The starting design was a 63-residue minibinder, an opening loop followed by two helices, set against a largely helical surface of the large ribosomal subunit protein uL10 from Xylella fastidiosa. All structures and outcomes described here were predicted by computation, and none was measured.

Target sequence: MALNIFQKQEVVEELAGVATKAHSLIVAEYAGITVSQMTAMRKQARESGVYLKVVKNKLAARALGDTEYAVIKEKLIGPLLYAFSLEDPGAAGRLIKEFSKKHDKLKSKTVSLGGVLYPAGHVDVLASLPTRLQALAMLARVLSEPVTLFARAIKAVADDKSETVAVSAPEASQA

Starting binder sequence: NPFYIPGFSPEEQRAYNEIMGIILMREAEREFKKLYKKLSEELRKRFAREYLITLKKLKVYLN

Computed backbone of the complex, before any changes:
Amino acid sequence: MALNIFQKQEVVEELAGVATKAHSLIVAEYAGITVSQMTAMRKQARESGVYLKVVKNKLAARALGDTEYAVIKEKLIGPLLYAFSLEDPGAAGRLIKEFSKKHDKLKSKTVSLGGVLYPAGHVDVLASLPTRLQALAMLARVLSEPVTLFARAIKAVADDKSETVAVSAPEASQA
Amino acid sequence: NPFYIPGFSPEEQRAYNEIMGIILMREAEREFKKLYKKLSEELRKRFAREYLITLKKLKVYLN
Repeated sequence: MALNIFQKQEVVEELAGVATKAHSLIVAEYAGITVSQMTAMRKQARESGVYLKVVKNKLAARALGDTEYAVIKEKLIGPLLYAFSLEDPGAAGRLIKEFSKKHDKLKSKTVSLGGVLYPAGHVDVLASLPTRLQALAMLARVLSEPVTLFARAIKAVADDKSETVAVSAPEASQA
Repeated sequence: NPFYIPGFSPEEQRAYNEIMGIILMREAEREFKKLYKKLSEELRKRFAREYLITLKKLKVYLN
């Protein structure tokens, strides 16, 4: 609990490094969660690509101040749990939603994505977000027909064949 | 509307559309950067113009 200067700096650096990679952040109140419940949540977080950590608010504010998550600064009151989505933007949302159903003491406080602050109820919105591959497939559908080189490249990545499309730009020969 | 989620309130649907805009633009930028490096100088100009058209289409669908 009482960390020396070097230990505090390590926590700040670790959290800042995670924040640069993360797709989204959920901040939750965890008062009343038992040690066994916390252990179960940490296990599921590891399995679903969520970085989960209890951090003193002053250290979190220092770590996140130069990141897109700086917007959460005014919400950092009381003992808080930090959940960063590492694999896709919805991972933390799905984790927190699932555990909040089972354990009413876990309460989301705020959500942040894209430098924007969202209210606690928007955990459900994050839980509904696509995976990275699903997002590429949705992008391809929005572009309708893949008539452009860029649209064909996006579709190929969504179909897991990006290298073939990128090298097959046939119209360059006649210009 | 390809982004409509049955059961969301209007407020939730608006937040979902805003967040989806952020996510899809990030994925488009990531793929643009990867593919741009692989292209000849001649094709890079065309590819960049088509990328900008893609961004405009996304904004229309998400409003």

Residues numbered above 63 belong to the target, and lower numbers are the binder's unless stated otherwise. Helix 1 of the binder laid Tyr16, Ile19, Met20 and Ile23 around target Leu129, while Arg26 and Glu27 formed salt bridges with target Glu68 and Arg132, respectively. Helix 2 gathered Phe47, Tyr51 and Thr54 around target Phe150. A script chose the mutations, and each round was compared with the reference, the best design up to that point.

Round 1 introduced p.Arg26Thr in helix 1, replacing the arginine that paired with target Glu68. The calculation strongly disfavored it. The variant could not be placed reliably on the target. Threonine is short, uncharged and a poor helix former, so the loss of the salt bridge, a less stable helix or both may have been responsible.

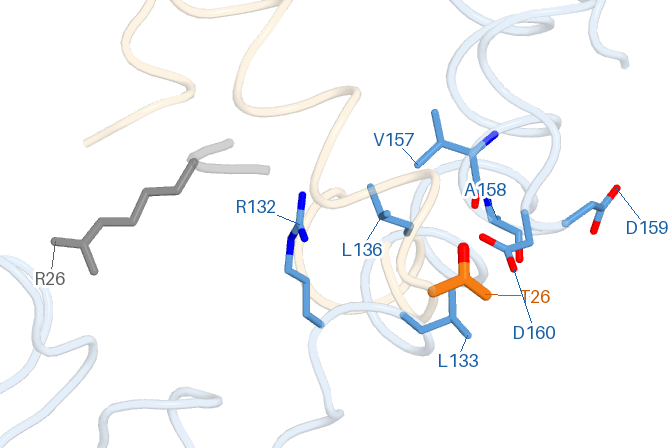
The p.Arg26Thr variant is overlaid on the earlier pose, with the old side chain gray, the new one orange, and target residues including Arg132, Leu133, Leu136 and Val157 blue. Only one of the repeated predictions is pictured each time, with dashes for its possible hydrogen bonds; a bond that most other predictions lack is treated as absent in the text.

Round 2 tested p.Glu31Asp, shortening a helix 1 side chain that rested against target Ile154. This too was heavily disfavored, and no dependable binding pose emerged. Since the charge was preserved, the likelier losses were reach toward the target and helix propensity.

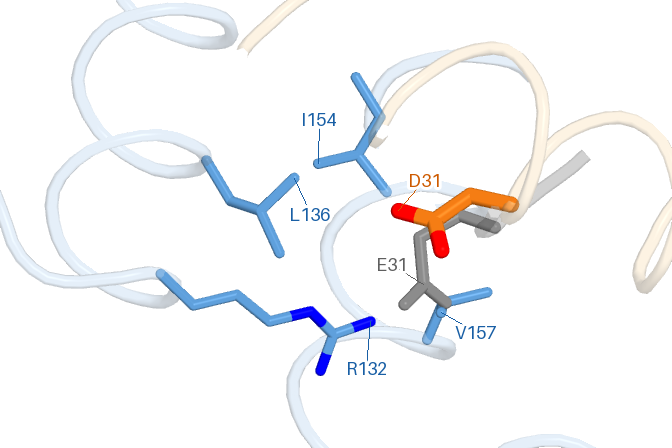
The p.Glu31Asp site is shown with target Arg132, Leu136, Ile154 and Val157.

In round 3, p.Glu18Gln/p.Arg46Gln neutralized a residue in each helix. Glu18 had hydrogen-bonded to target Tyr118, and Arg46 had only grazed Glu171. The calculation was indifferent, so the reference stood. Gln18 kept the hydrogen bond, which apparently needed no charge, and Gln46 just brushed Leu149.

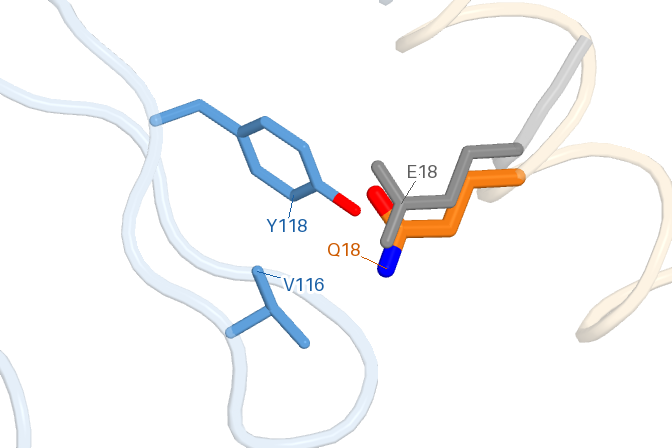
The p.Glu18Gln mutation appears beside target Val116 and Tyr118.

Round 4 brought p.Met20Phe/p.Tyr51Phe. Met20 had nestled among target Leu129, Pro130 and Met138, and Tyr51 had leaned on Phe150. The pair was disfavored, and its placement on the target was uncertain. A rigid ring at position 20 or the missing hydroxyl at 51 could have been the cause, but their effects were not separated.

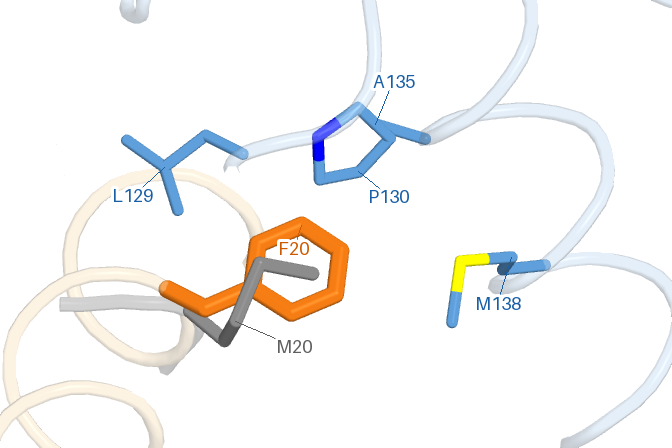
Target Leu129, Pro130, Ala135 and Met138 are drawn around p.Met20Phe.

Round 5 made p.Leu35Phe late in helix 1, where leucine scarcely reached target Ala153. The change was neither favored nor disfavored, and it was not kept. The ring lay against Ala153, Val157 and Glu163, and binder Lys34 gained a salt bridge with Glu163. These added contacts brought no evident gain in predicted binding.

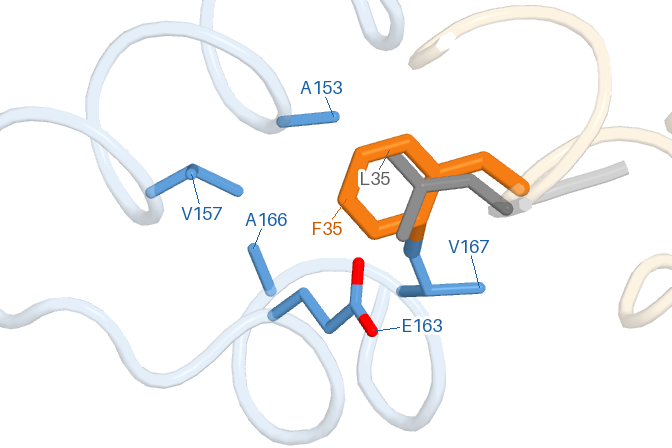
The p.Leu35Phe site is shown with target Ala153, Val157, Glu163 and Val167.

Round 6 placed p.Leu24Val/p.Phe32Val in helix 1. Leu24 had sat against target Ala135 and Leu139, while Phe32 had made glancing contact with Phe150. The calculation disfavored this variant by a wide margin and found no trustworthy pose. Valine is smaller than either residue and branches close to the backbone, so the pair may have weakened both the packing and the helix.

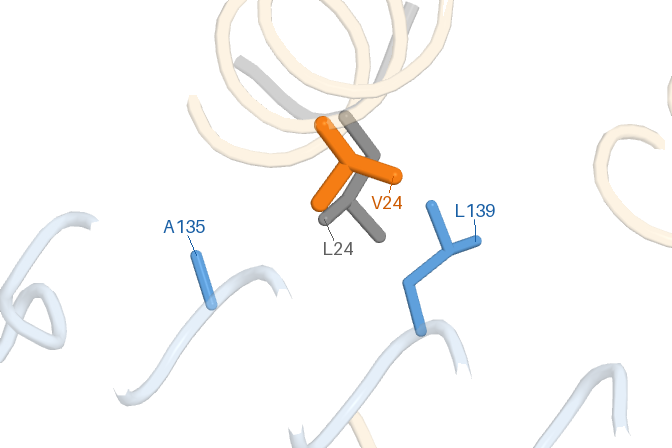
The p.Leu24Val mutation appears with target Ala135 and Leu139.

Round 7 tried p.Met20Phe/p.Ala28Leu, altering the methionine that touched target Leu129, Pro130 and Met138 and an alanine just within reach of Leu139 and Phe150. The combination was disfavored. Phe20 added Ala135 and Leu28 settled against Leu139 and Phe150, but although Ile19 and Ile23 also gained contacts, Glu12, Arg30 and Leu58 lost packing against Val125, Arg132 and Val142, respectively. Extra bulk in the center may have shifted the rest of the interface.

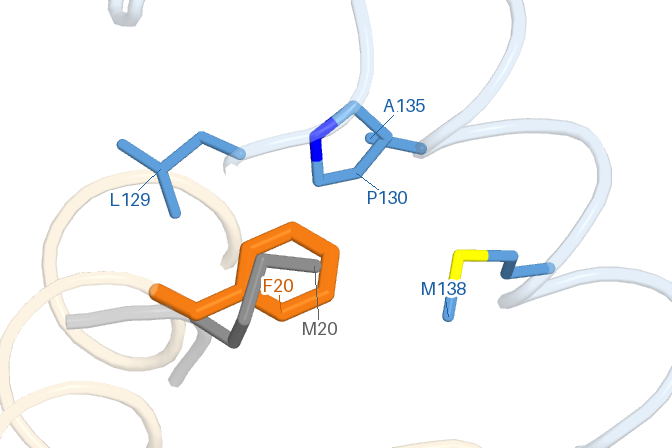
The p.Met20Phe mutation of this pair is shown with target Leu129, Pro130, Ala135 and Met138.

Round 8 examined p.Arg46Gln alone, at the helix 2 arginine that skimmed target Glu171. The calculation showed no real preference, and the reference was retained. Gln46 had no lasting partner on the target, suggesting that this position contributed little.

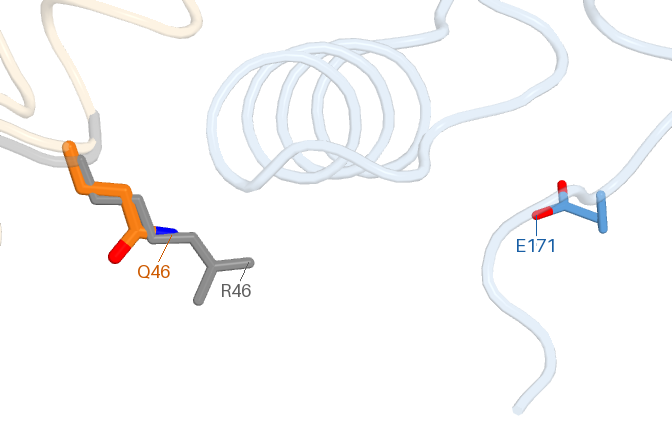
The p.Arg46Gln site is drawn with target Glu171.

Round 9 applied p.Met20Leu to the side chain lying on target Leu129, Pro130 and Met138. It came out about level and was set aside. Leu20 held Pro130 and Met138 but released Leu129, so a similarly sized aliphatic residue seemed an adequate substitute.

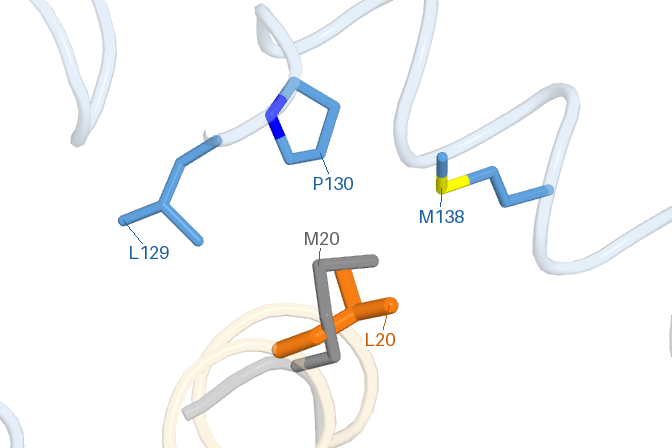
Target Leu129, Pro130 and Met138 are shown around p.Met20Leu.

Round 10 reversed a charge early in helix 1 with p.Glu12Lys. The glutamate had touched target Val125 while lying close to the likewise negative Asp124. The calculation favored the mutation, and the variant became the reference. Lys12 kept Val125 and formed a salt bridge with Asp124, so turning repulsion into attraction was the probable benefit. Elsewhere Phe8 gained Asp124, Lys57 gained Leu143, and Leu58 lost Val142.

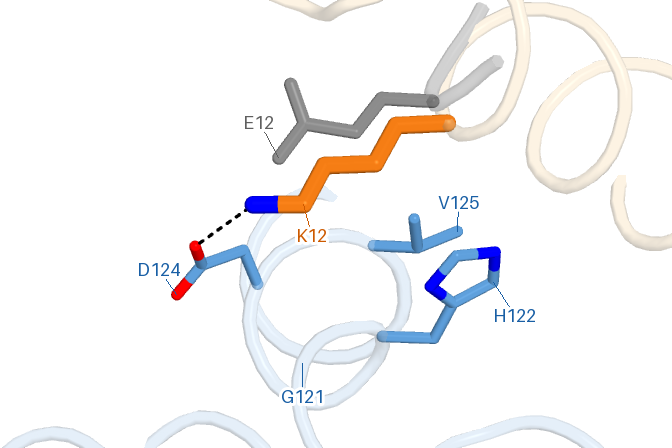
The p.Glu12Lys mutation appears with target Gly121, His122, Asp124 and Val125.

Round 11 introduced p.Leu35Gln, where leucine now rested on target Ala153. The outcome was essentially unchanged, and leucine stayed. Gln35 hydrogen-bonded to the backbone of Glu163, perhaps trading a hydrophobic contact for a polar one of similar worth.

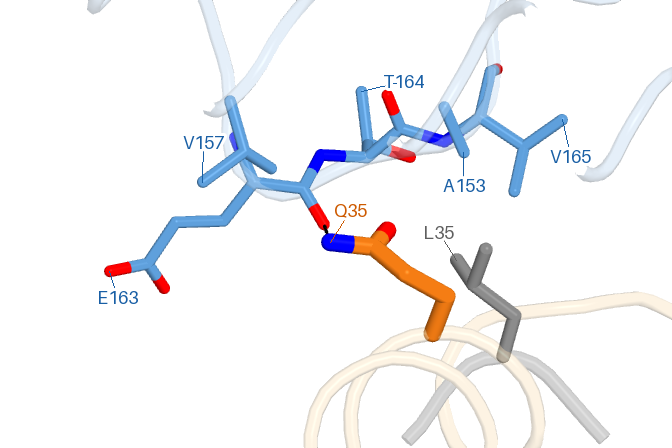
The p.Leu35Gln site is shown with target Ala153, Val157, Glu163 and Thr164.

In round 12, p.Leu43Gln changed a helix 2 residue with no persistent target contact. Neither version was clearly favored, so the reference held. Glutamine also found no stable partner, which probably explained the tolerance, although Leu58 regained target Val142.

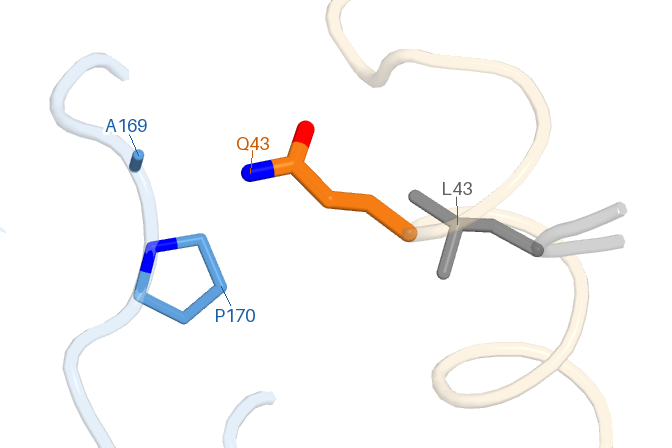
Target Ala169 and Pro170 are drawn with p.Leu43Gln.

Round 13 made p.Phe8Asn in the opening loop, whose ring lay across target Asp124 and Val125. It was disfavored by the calculation. Asn8 did not stay in touch with the target, Tyr16 lost Ser128, and Lys57 lost Leu143. A small polar residue presumably could not hold the loop against this surface as the ring had.

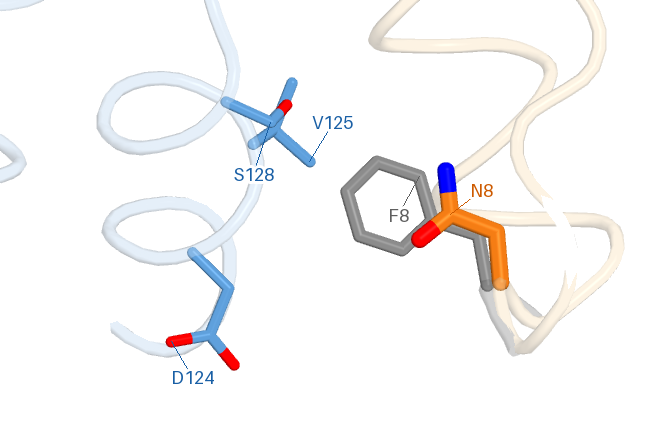
The p.Phe8Asn mutation appears with target Asp124, Val125 and Ser128.

Round 14 altered both helices with p.Glu31Ile/p.Phe47Leu. Glu31 had contacted target Ile154 and Val157, and Phe47 had covered Leu149 and Phe150. The pair was favored, and both mutations joined Lys12 in the reference. Ile31 reached Leu136 and Phe150 as well as Ile154 and Val157, while Leu47 kept Phe150. Nearby, Glu27 gained Leu136 and Arg30 stopped packing against Arg132. A nonpolar residue plausibly suited this hydrophobic patch better than either glutamate or the shorter aspartate, but neither mutation of the pair was tested alone.

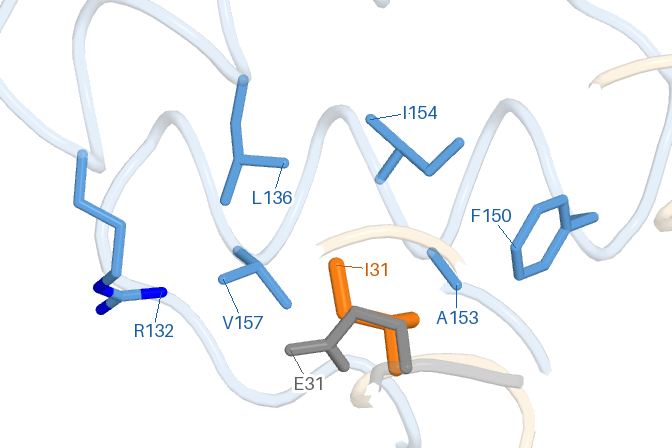
The p.Glu31Ile site is shown with target Leu136, Phe150, Ile154 and Val157.

Round 15 tested p.Tyr16Arg/p.Leu35Gln. Tyr16 had spanned target Val125, Ser128 and Leu129, and Leu35 now touched Glu163 and Val167. The calculation disfavored the variant. Arg16 kept Val125 and hydrogen-bonded to the side chain and backbone of Ser128 but lost Leu129, while Gln35 and Ile31 met Ala153. Because p.Leu35Gln had been neutral in an earlier reference, loss of the aromatic packing was the likelier cause.

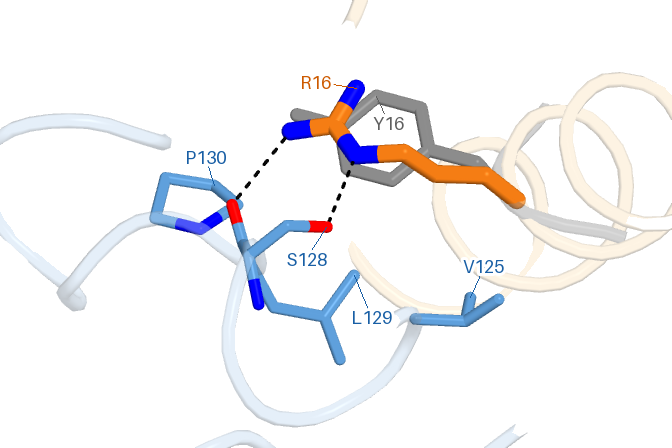
Target Val125, Ser128, Leu129 and Pro130 are drawn around p.Tyr16Arg.

Round 16 brought p.Tyr16Lys/p.Arg46Met, replacing the same tyrosine on target Val125, Ser128 and Leu129, along with an arginine at the fringe of Val147, Thr148 and Leu149. This pair was also disfavored. Lys16 hydrogen-bonded to Ser128, Met46 lay on Leu149, and Arg26 and Arg30 gained polar contacts. However, positions 16 and 20 both lost Leu129, Phe3 lost Met138, and Lys57 lost a salt bridge with Glu145. Again, new hydrogen bonds seemed not to repay the lost packing.

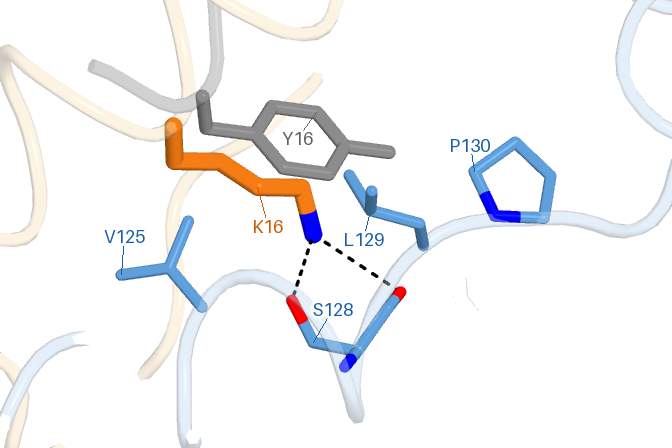
The p.Tyr16Lys mutation appears with target Val125, Ser128, Leu129 and Pro130.

Round 17 made p.Ile19Val in helix 1, where isoleucine met target Leu113, Tyr118 and Leu129. Favored by the calculation, it was carried forward. Val19 kept Leu113 and Leu129 and exchanged Tyr118 for Val125. Tyr16 gained packing against Pro130, Glu18 against Tyr118 and Leu24 against Leu136, whereas Phe8 left Asp124 and Val125 and Glu11 left His122. The smaller side chain may have let the helix seat differently, though this mix of gains and losses did not establish the reason.

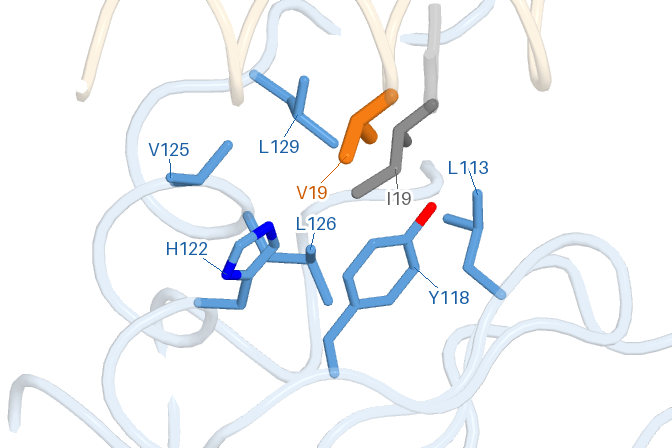
The p.Ile19Val site is shown with target Leu113, Tyr118, Val125 and Leu129.

The best design overall carried p.Glu12Lys/p.Ile19Val/p.Glu31Ile/p.Phe47Leu. The calculation strongly favored it over the start and predicted its interface with confidence.

Final binder sequence: NPFYIPGFSPEKQRAYNEVMGIILMREAERIFKKLYKKLSEELRKRLAREYLITLKKLKVYLN

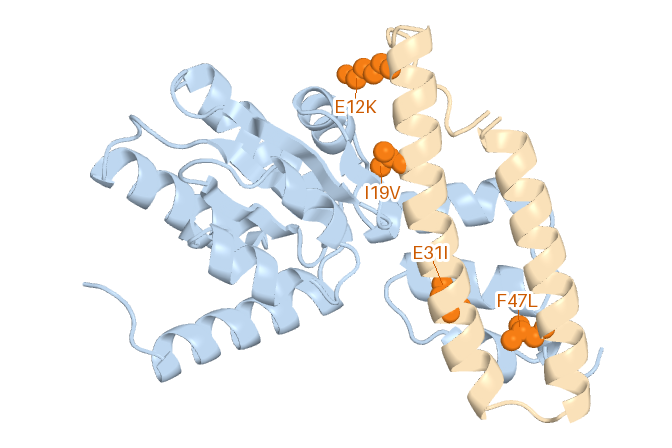
The whole final complex is shown with the target pale blue, the binder pale orange, and the side chains that differ from the start as orange spheres.

Taken together, the predictions favored a binder with a well-fitted hydrophobic face and complementary charges beside it. Around target Leu129, they preferred tyrosine at binder position 16, a compact valine at 19, and methionine or leucine at 20. Around target Phe150, they favored isoleucine at 31 together with leucine at 47, alongside the retained Tyr51 and Thr54, with Leu24 covering the stretch between the two patches. The preferred charges were lysine at 12 facing target Asp124 and arginine at 26 reaching Glu68, while the salt bridge from Glu27 to Arg132 persisted untested. Positions 18, 35, 43 and 46 tolerated glutamine.

The predictions argued against an acid near target Asp124, threonine at 26, aspartate at 31 and a small polar residue in place of Phe8. On the less direct evidence of paired mutations, they also disfavored long cationic residues at 16, valines at 24 and 32, and phenylalanine at 20 combined with either leucine at 28 or phenylalanine at 51.